# Reading a Minibinder Interface on a DUF7674 Domain-Containing Protein

The binder covers a mostly helical surface of a DUF7674 domain-containing protein, where aromatic and leucine side chains lie among acidic ones.

Target sequence: MIADHFLGQLLDRVPETRAGLEEMYEDEDADGDGGAPIEALPASDTDLDLYGILLDGLVRPVLQPALAAPERDEDLLRRCFGFVEEVYEVDTQYTRGAVYFQVLESLLDAREYLDNAVPFLRGNLREPVSKMLRNYEVEGYEDGLPPL

Starting 75-residue minibinder: RRRRRLERFIRIIARMIERLEERIRRSGGGSSASDIRRRIKTLKAAIAALLFDDPEAEDTMKSIINELQSIYDQL

Computed backbone of the complex, before any changes:
């Protein structure tokens, strides 16, 4: 596994994302070799898609439904946020921006997403989330995340 | 062909711009507000001028995302 191959790392950590990722990379013009797994796509082709991988691969089809589910899948949520922490830990302008805009701001799409995510927002994600909550003056989180 | 990829980028960029504009409205953007608004207007014009069959379209979208990230880092 290439350390900067985000698509392959996401599939390894959160295999539940496969269906959405396969839909993203459905290429009608190049489907003549349709047996190759999407993990085989070069990192040079897929790392540029990190914004789409996070939003359309992870957040919308997996993370937000899990945050809205009546029974909390703690293992799934831990794996989702664990992957997000690893992307953020790469610590470039690009990876920080992708995490912030696609994952963290998506927690504001519904109050239940944010509330149910709080126990899983750990480590290097805590500061950017708290900054976001203060900047948006989110009710109940005006001073950032509560202590763990 | 990469049309679906480019349409995905446009949706993502539009969402980023909406969030930045809301943040500027709430905070006022400080002394940089007019400069940031001008930069966003330039980006909106660049997006509107995109031709999906342009071989440089993908590089243009990367540049737009990088500029939006730069604006975000100022806030």
């Amino acid at each position: 596994m290439i350390a900067d191959h985000f698509l392959g790392q996401l599939l390894d950590r959160v295999p539940e994302t496969r269906a959405g990722l396969e839909e993203m990379y459905e290429d009608e013009d190049a489907d003549g070799d349709g047996g190759a797994p999407i993990e085989a796509l070069p990192a040079s082709d897929t790392d540029l898609d990190l914004y789409g991988i996070l939003l359309d691969g992870l957040v919308r089809p997996v993370l937000q439904p899990a945050l809205a589910a009546p029974e909390r899948d703690e293992d799934l949520l831990r794996r989702c946020f664990g992957f997000v922490e690893e992307v953020y830990e790469v610590d470039t302008q690009y990876t920080r921006g992708a995490v912030y805009f696609q994952v963290l701001e998506s927690l504001l799409d519904a109050r239940e997403y944010l509330d149910n995510a709080v126990p899983f927002l750990r480590g290097n994600l805590r500061e950017p989330v708290s900054k976001m909550l203060r900047n948006y003056e989110v009710e109940g989180y005006e001073d950032g995340l509560p202590p763990l | 062909r990469r049309r679906r990829r480019l349409e995905r980028f446009i949706r993502i960029i539009a969402r980023m711009i909406e969030r930045l504009e809301e943040r500027i409205r709430r905070s006022g953007g400080g002394s940089s507000a007019s400069d940031i608004r001008r930069r966003i207007k330039t980006l909106k014009a660049a997006i509107a001028a995109l031709l999906f069959d342009d071989p440089e379209a993908e590089d243009t979208m990367k540049s737009i995302i990088n500029e939006l990230q730069s604006i975000y880092d100022q806030l």

The binder's first and third helices face target residues including hydrophobic Leu48, Tyr51 and Phe101, polar Gln93, and acidic Asp49, Glu105 and Asp109. All structures and outcomes here come from computation, not from laboratory measurement. Mutations are always in the binder, and each variant is built from and compared with the running best, initially the starting design.

## Arg15Phe/Gln69Glu

Problem: What follows from Arg15Phe in helix 1 with Gln69Glu in helix 3?

Solution: The pair is predicted to be damaging, and no reliable complex emerges. Phenylalanine cannot reproduce Arg15's salt bridge to target Asp109 or its hydrogen bonds to Ser106 and the Phe101 backbone. Glu69 adds charge where glutamine hydrogen-bonds to target Tyr51. Either change could be responsible.

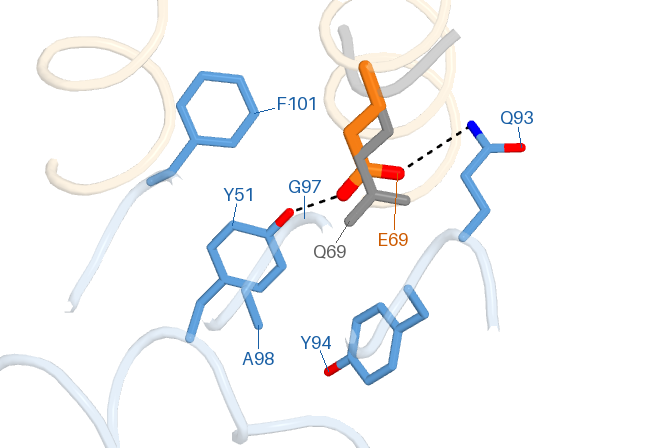
Gln69Glu near target Tyr51, Gln93 and Gly97, with the old side chain gray, the new one orange and target residues blue. These views use one predicted model apiece and draw its polar contacts as dashes; the text follows the consensus of the predictions, so the two can differ.

## Arg8Ala/Phe9Met

Problem: How do Arg8Ala and Phe9Met, neighbors in helix 1, fare?

Solution: They are predicted to be severely damaging. Arg8 originally rests on target Met24 and Phe9 on Leu48. Alanine probably cannot reach as far, but the variant's placement is too uncertain to tell.

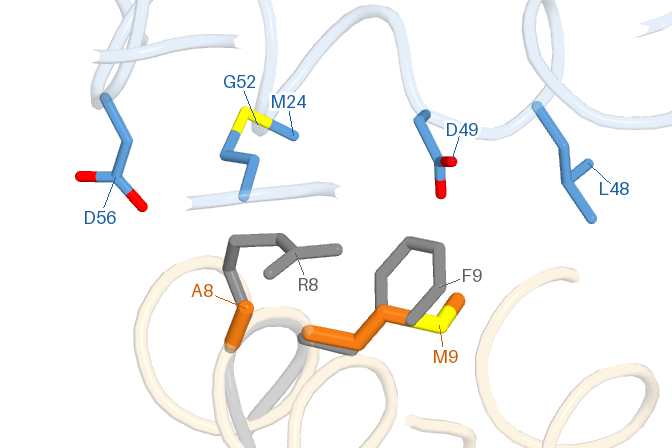
Arg8Ala/Phe9Met, laid onto the earlier design's pose, near target Met24, Leu48 and Asp49.

## Arg15Tyr/Leu20Ala/Glu58Ile

Problem: What if Arg15Tyr and Leu20Ala in helix 1 accompany Glu58Ile in helix 3?

Solution: This variant is predicted to be highly damaging, with no dependable docking. Arg15's charge again disappears, alanine shortens a side chain lying against target Phe101, and Glu58 only grazes Leu48 to begin with. Both aromatic replacements suggest, without proving, that position 15 needs arginine.

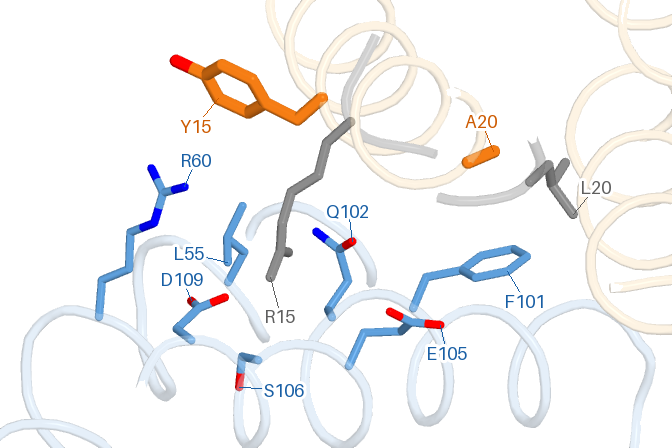
Arg15Tyr/Leu20Ala near target Leu55, Phe101, Ser106 and Asp109.

## Arg1His/Met16Leu

Problem: Does pairing Arg1His at the terminus with Met16Leu in helix 1 matter?

Solution: The pairing is predicted to be damaging and leaves the binder's position unresolved. Arg1 merely brushes target Asp29, whereas Met16 sits against Tyr51 and Phe101. Branched leucine may fit those rings less well than flexible methionine.

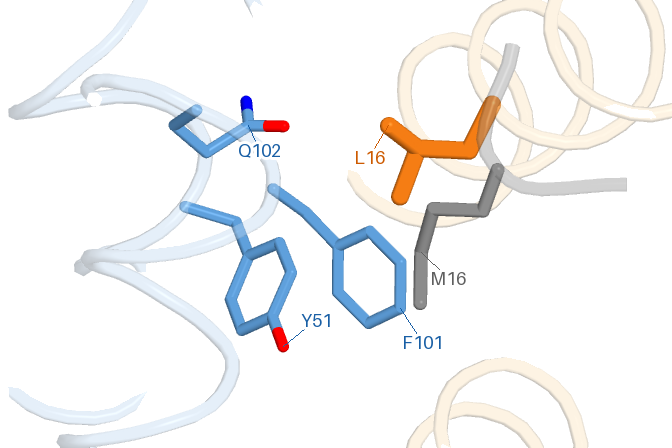
Met16Leu near target Tyr51, Phe101 and Gln102.

## Arg4Leu/Phe9Met/Tyr72Arg

Problem: What do Arg4Leu, Phe9Met and Tyr72Arg do together?

Solution: They are predicted to be damaging, again without a trustworthy complex. Arg4 has no stable partner, but Phe9 meets target Leu48, and Tyr72 meets Tyr100 and Phe101. A long, charged arginine may suit that aromatic patch poorly, though its effect is not isolated.

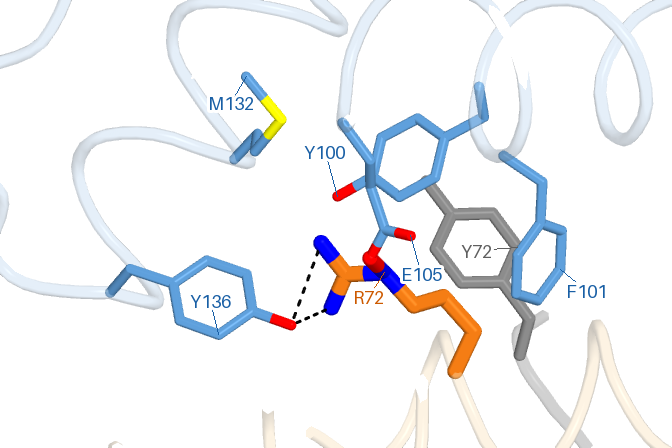
Tyr72Arg near target Tyr100, Phe101 and Glu105.

## Arg23Val/Gln69Asn

Problem: What comes of shortening two side chains, with Arg23Val in helix 1 and Gln69Asn in helix 3?

Solution: The change is predicted to be strongly advantageous and becomes the running best. Val23 retains contact with target Asn135 and adds Tyr136, which binder Glu22 and the Arg19 backbone now also engage. Asn69 keeps the hydrogen bond to Tyr51 and contact with Gln93 but leaves Gly97. Shorter side chains may let the helices settle better.

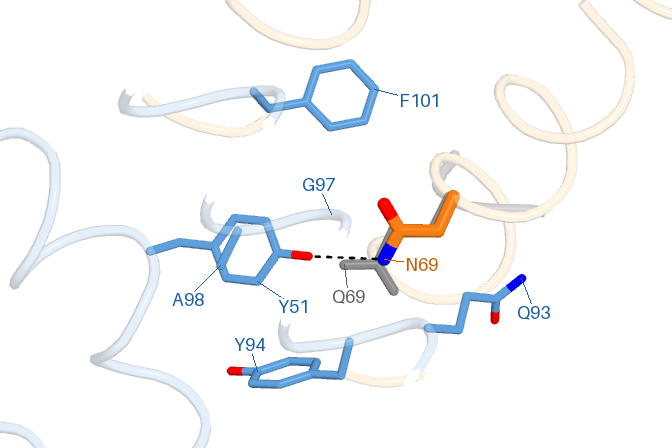
Gln69Asn near target Tyr51, Gln93 and Gly97.

## Arg8Gln/Ile12His/Arg19Gln

Problem: How does helix 1 respond to Arg8Gln, Ile12His and Arg19Gln?

Solution: The trio is predicted to be very damaging, and no convincing complex forms. Neutral glutamines cannot maintain the salt bridges from Arg8 to target Asp49 and from Arg19 to Asp109. Histidine also brings polarity where Ile12 lies on Tyr51. All are plausible causes.

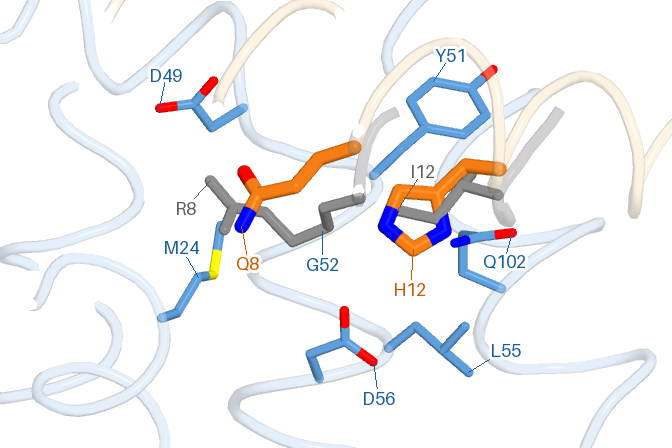
Arg8Gln/Ile12His near target Met24, Asp49 and Tyr51.

## Met61Leu/Asn66His

Problem: What is the effect of Met61Leu and Asn66His, both in helix 3?

Solution: Predicted to be advantageous, they join the running best. Asn66 only skims target Gln93, while the larger His66 hydrogen-bonds to it. Leu61 has less contact with Leu48 than methionine does, making the new bond the likelier, though unproven, explanation.

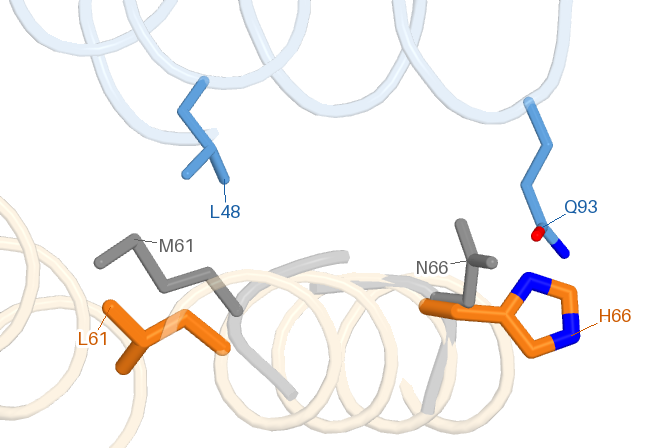
Met61Leu/Asn66His near target Leu48 and Gln93.

## Arg5Lys/Phe9Asp

Problem: How do Arg5Lys and Phe9Asp, a turn apart in helix 1, perform?

Solution: They are predicted to be damaging. Lys5 preserves the salt bridge to target Asp49 but loses arginine's packing and hydrogen bond with Asp45. Asp9 still touches Leu48, yet its negative charge probably suits neither that leucine nor nearby Asp49.

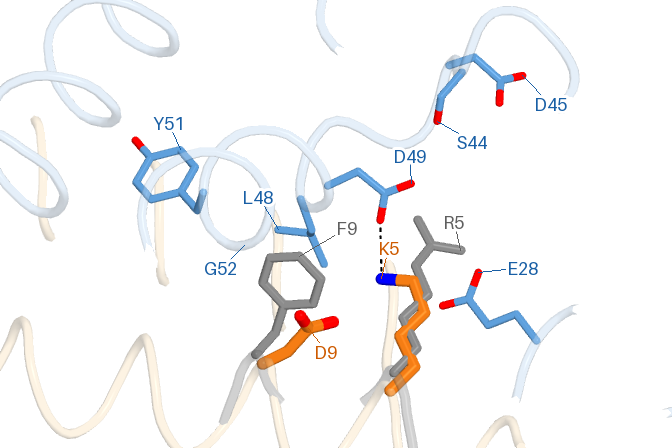
Arg5Lys/Phe9Asp near target Asp45, Leu48 and Asp49.

## Arg4Trp/Leu20Ile

Problem: What happens with Arg4Trp and Leu20Ile in helix 1?

Solution: The result is predicted to be severely damaging. Arg4 hardly reaches the target, whereas Trp4 lies against Asp27 and Glu28, acidic loop residues that may be poor partners for it. Ile20 still meets Phe101. Binder Asp73 loses its hydrogen bond to Gln93, but the contacts do not clearly explain so large a drop.

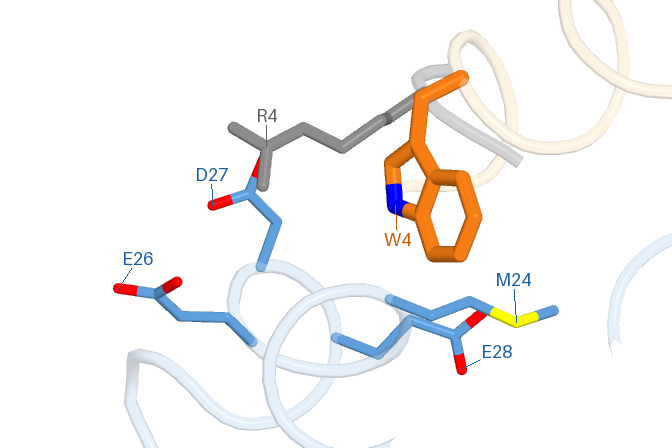
Arg4Trp near target Glu26, Asp27 and Glu28.

## Val23Arg/Tyr72Asn

Problem: What if Val23Arg restores the original helix 1 residue alongside Tyr72Asn in helix 3?

Solution: This is predicted to be tolerated, with essentially no change, and is not carried forward. Arg23 keeps target Asn135 and Tyr136 and adds a hydrogen bond to Tyr100. Asn72 loses Lys131 but still touches Tyr100 and Phe101. Neither valine nor tyrosine appears essential, although opposing effects could cancel.

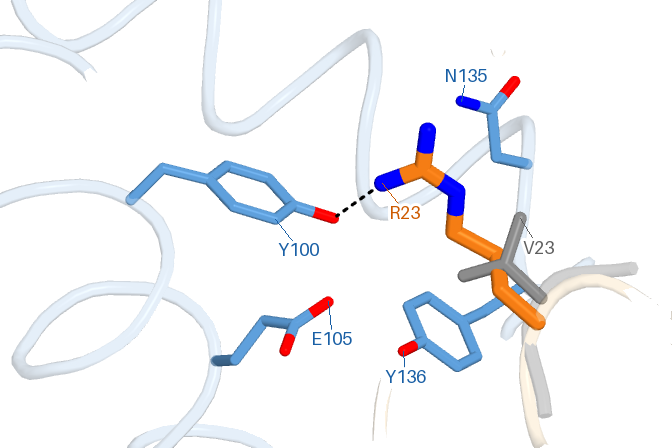
Val23Arg near target Tyr100, Asn135 and Tyr136.

## Glu58Met/Tyr72Phe/Asp73Arg

Problem: How does helix 3 take Glu58Met, Tyr72Phe and Asp73Arg?

Solution: The set is predicted to be highly damaging. Met58 loosens contact with target Leu48, and Phe72 keeps Tyr100 and Phe101 but loses Lys131. Arg73 gives up the hydrogen bond to Gln93 and only grazes Asp91. Binder Asn69 also leaves Gln93, so disruption there may contribute.

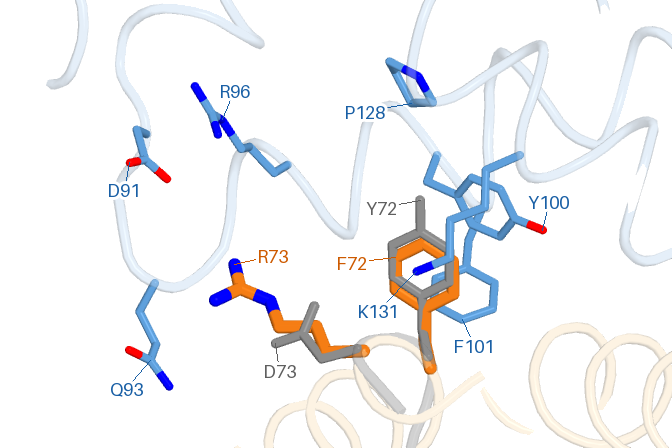
Tyr72Phe/Asp73Arg near target Gln93, Tyr100, Phe101 and Lys131.

## Arg5Leu/Asn69Asp

Problem: What results from Arg5Leu in helix 1 with Asn69Asp in helix 3?

Solution: These mutations are predicted to be very damaging. Leu5 touches target Asp49 but forfeits the salt bridge and the hydrogen bond to Asp45's backbone. Asp69 keeps asparagine's contacts with Tyr51 and Gln93, though binder Asp73 loses its bond to Gln93. Both mutations make the binder more negative, probably unwelcome against this acidic surface.

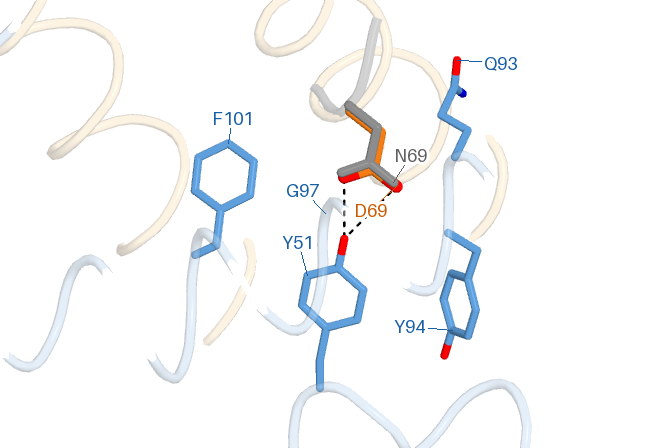
Asn69Asp near target Tyr51, Gln93 and Tyr94.

## Phe9Val/His66Phe

Problem: How do Phe9Val in helix 1 and His66Phe in helix 3 compare?

Solution: They are predicted to be tolerated, leaving the running best unchanged. Val9 keeps target Leu48 but loses Asp49. Phe66 packs against Gln93 instead of hydrogen-bonding, while binder Asn69 gains a bond to that residue's backbone, perhaps compensating.

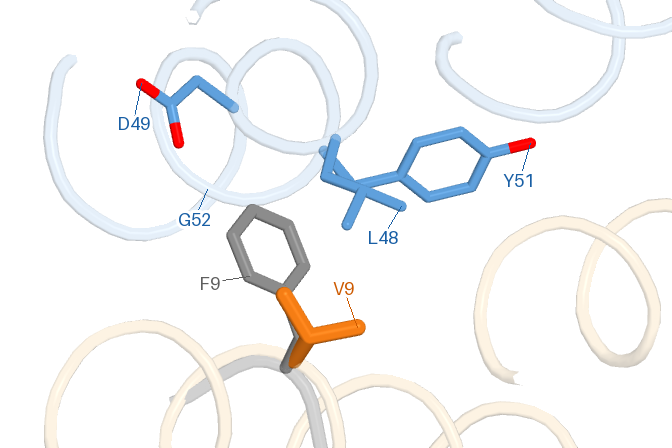
Phe9Val near target Leu48 and Asp49.

## Phe9Asp/Met16Lys/Tyr72Asn

Problem: What do Phe9Asp, Met16Lys and Tyr72Asn yield?

Solution: The combination is predicted to be severely damaging, with no credible binding arrangement. Asn72 appears earlier in a tolerated variant, so suspicion falls on the new charges: aspartate near target Leu48 and Asp49, and lysine where methionine packs against Tyr51 and Phe101.

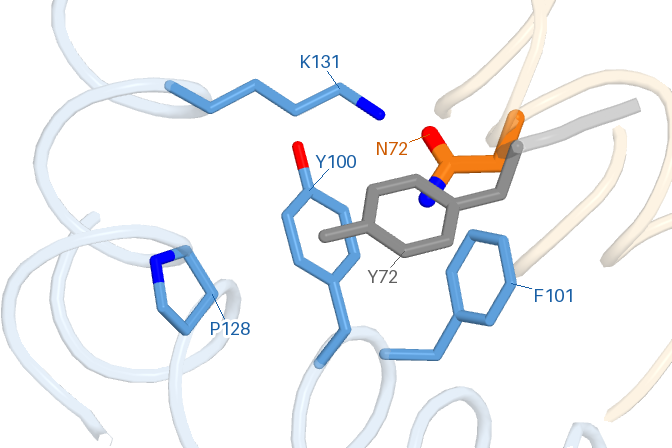
Tyr72Asn near target Tyr100, Phe101 and Lys131.

## Phe9Thr/Lys62Leu/Tyr72Asn

Problem: What if Phe9Thr in helix 1 joins Lys62Leu and Tyr72Asn in helix 3?

Solution: This variant is predicted to be advantageous and becomes the running best. Thr9 gives up steady contact with target Leu48 and Asp49. Leu62 loses lysine's salt bridge to Asp47 and only brushes Leu48 and Tyr94. Asn72 stays against Tyr100 and Phe101 and forms a backbone hydrogen bond with Lys131. With so much contact lost, the gain has no clear structural explanation.

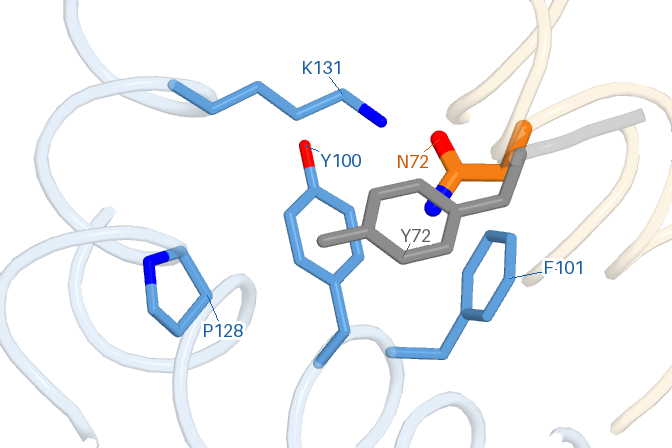
Tyr72Asn beside target Tyr100, Phe101, Pro128 and Lys131.

## His66Tyr/Asp73Glu

Problem: What changes with His66Tyr and Asp73Glu in helix 3?

Solution: The pair is predicted to be tolerated, making little difference, and is not kept. Both positions lose hydrogen bonds to target Gln93. Tyr66 instead rests on Tyr94, the longer Glu73 forms a salt bridge with Arg96, and binder Asn69 bonds to Gln93's backbone. The exchanges seem to balance.

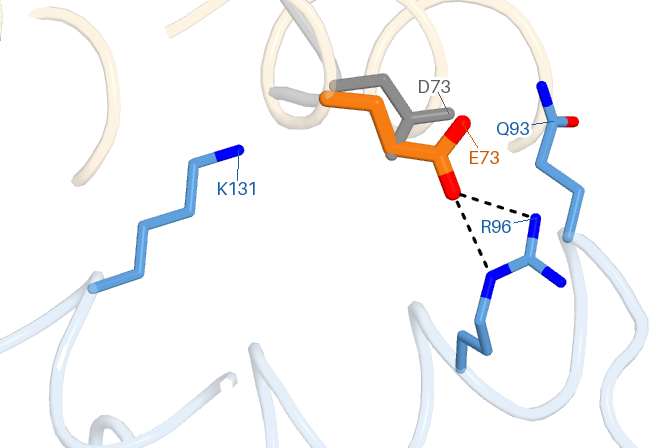
Asp73Glu near target Gln93, Arg96 and Lys131.

## What the target wants from a binder

The best design carries Phe9Thr/Arg23Val/Met61Leu/Lys62Leu/Asn66His/Gln69Asn/Tyr72Asn. It is predicted to be far better than the start, with a confidently modelled interface.

Final sequence: RRRRRLERTIRIIARMIERLEEVIRRSGGGSSASDIRRRIKTLKAAIAALLFDDPEAEDTLLSIIHELNSINDQL

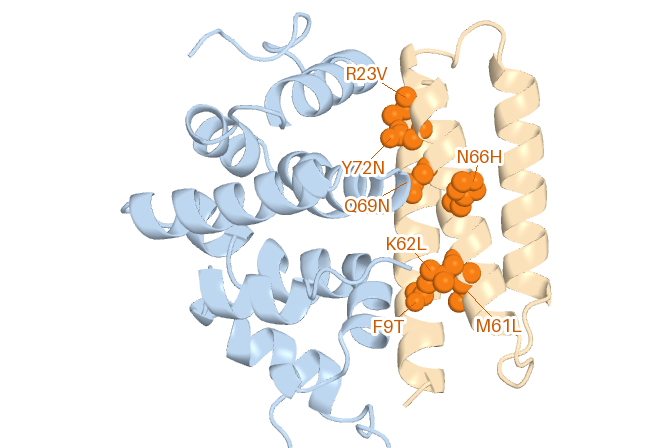
The whole final complex, with the target pale blue, the binder pale orange and side chains that differ from the start as orange spheres.

Because mutations are always combined, advice about single positions is inference. The predictions favor arginines along binder helix 1: Arg4 for target Asp27, Arg5 for Asp45 and Asp49, Arg8 for Glu28 and Asp49, and Arg15 and Arg19 for Asp109. They also favor hydrophobic Ile12, Met16, Leu20 and Ile65 against target Tyr51 and Phe101, with binder positions 22, 23 and 26 meeting Tyr136.

In helix 3, they favor a short, neutral Asn69 bonding to target Tyr51, and asparagine suffices at position 72. Near Gln93 there is latitude: binder position 66 accepts histidine, phenylalanine or tyrosine, and position 73 aspartate or glutamate. Position 9 accepts small, neutral valine or threonine.

The predictions argue against replacing helix 1's target-facing arginines, altering Met16 or Leu20 even conservatively, placing acids at positions 9 or 69, and putting arginine at 72 or 73.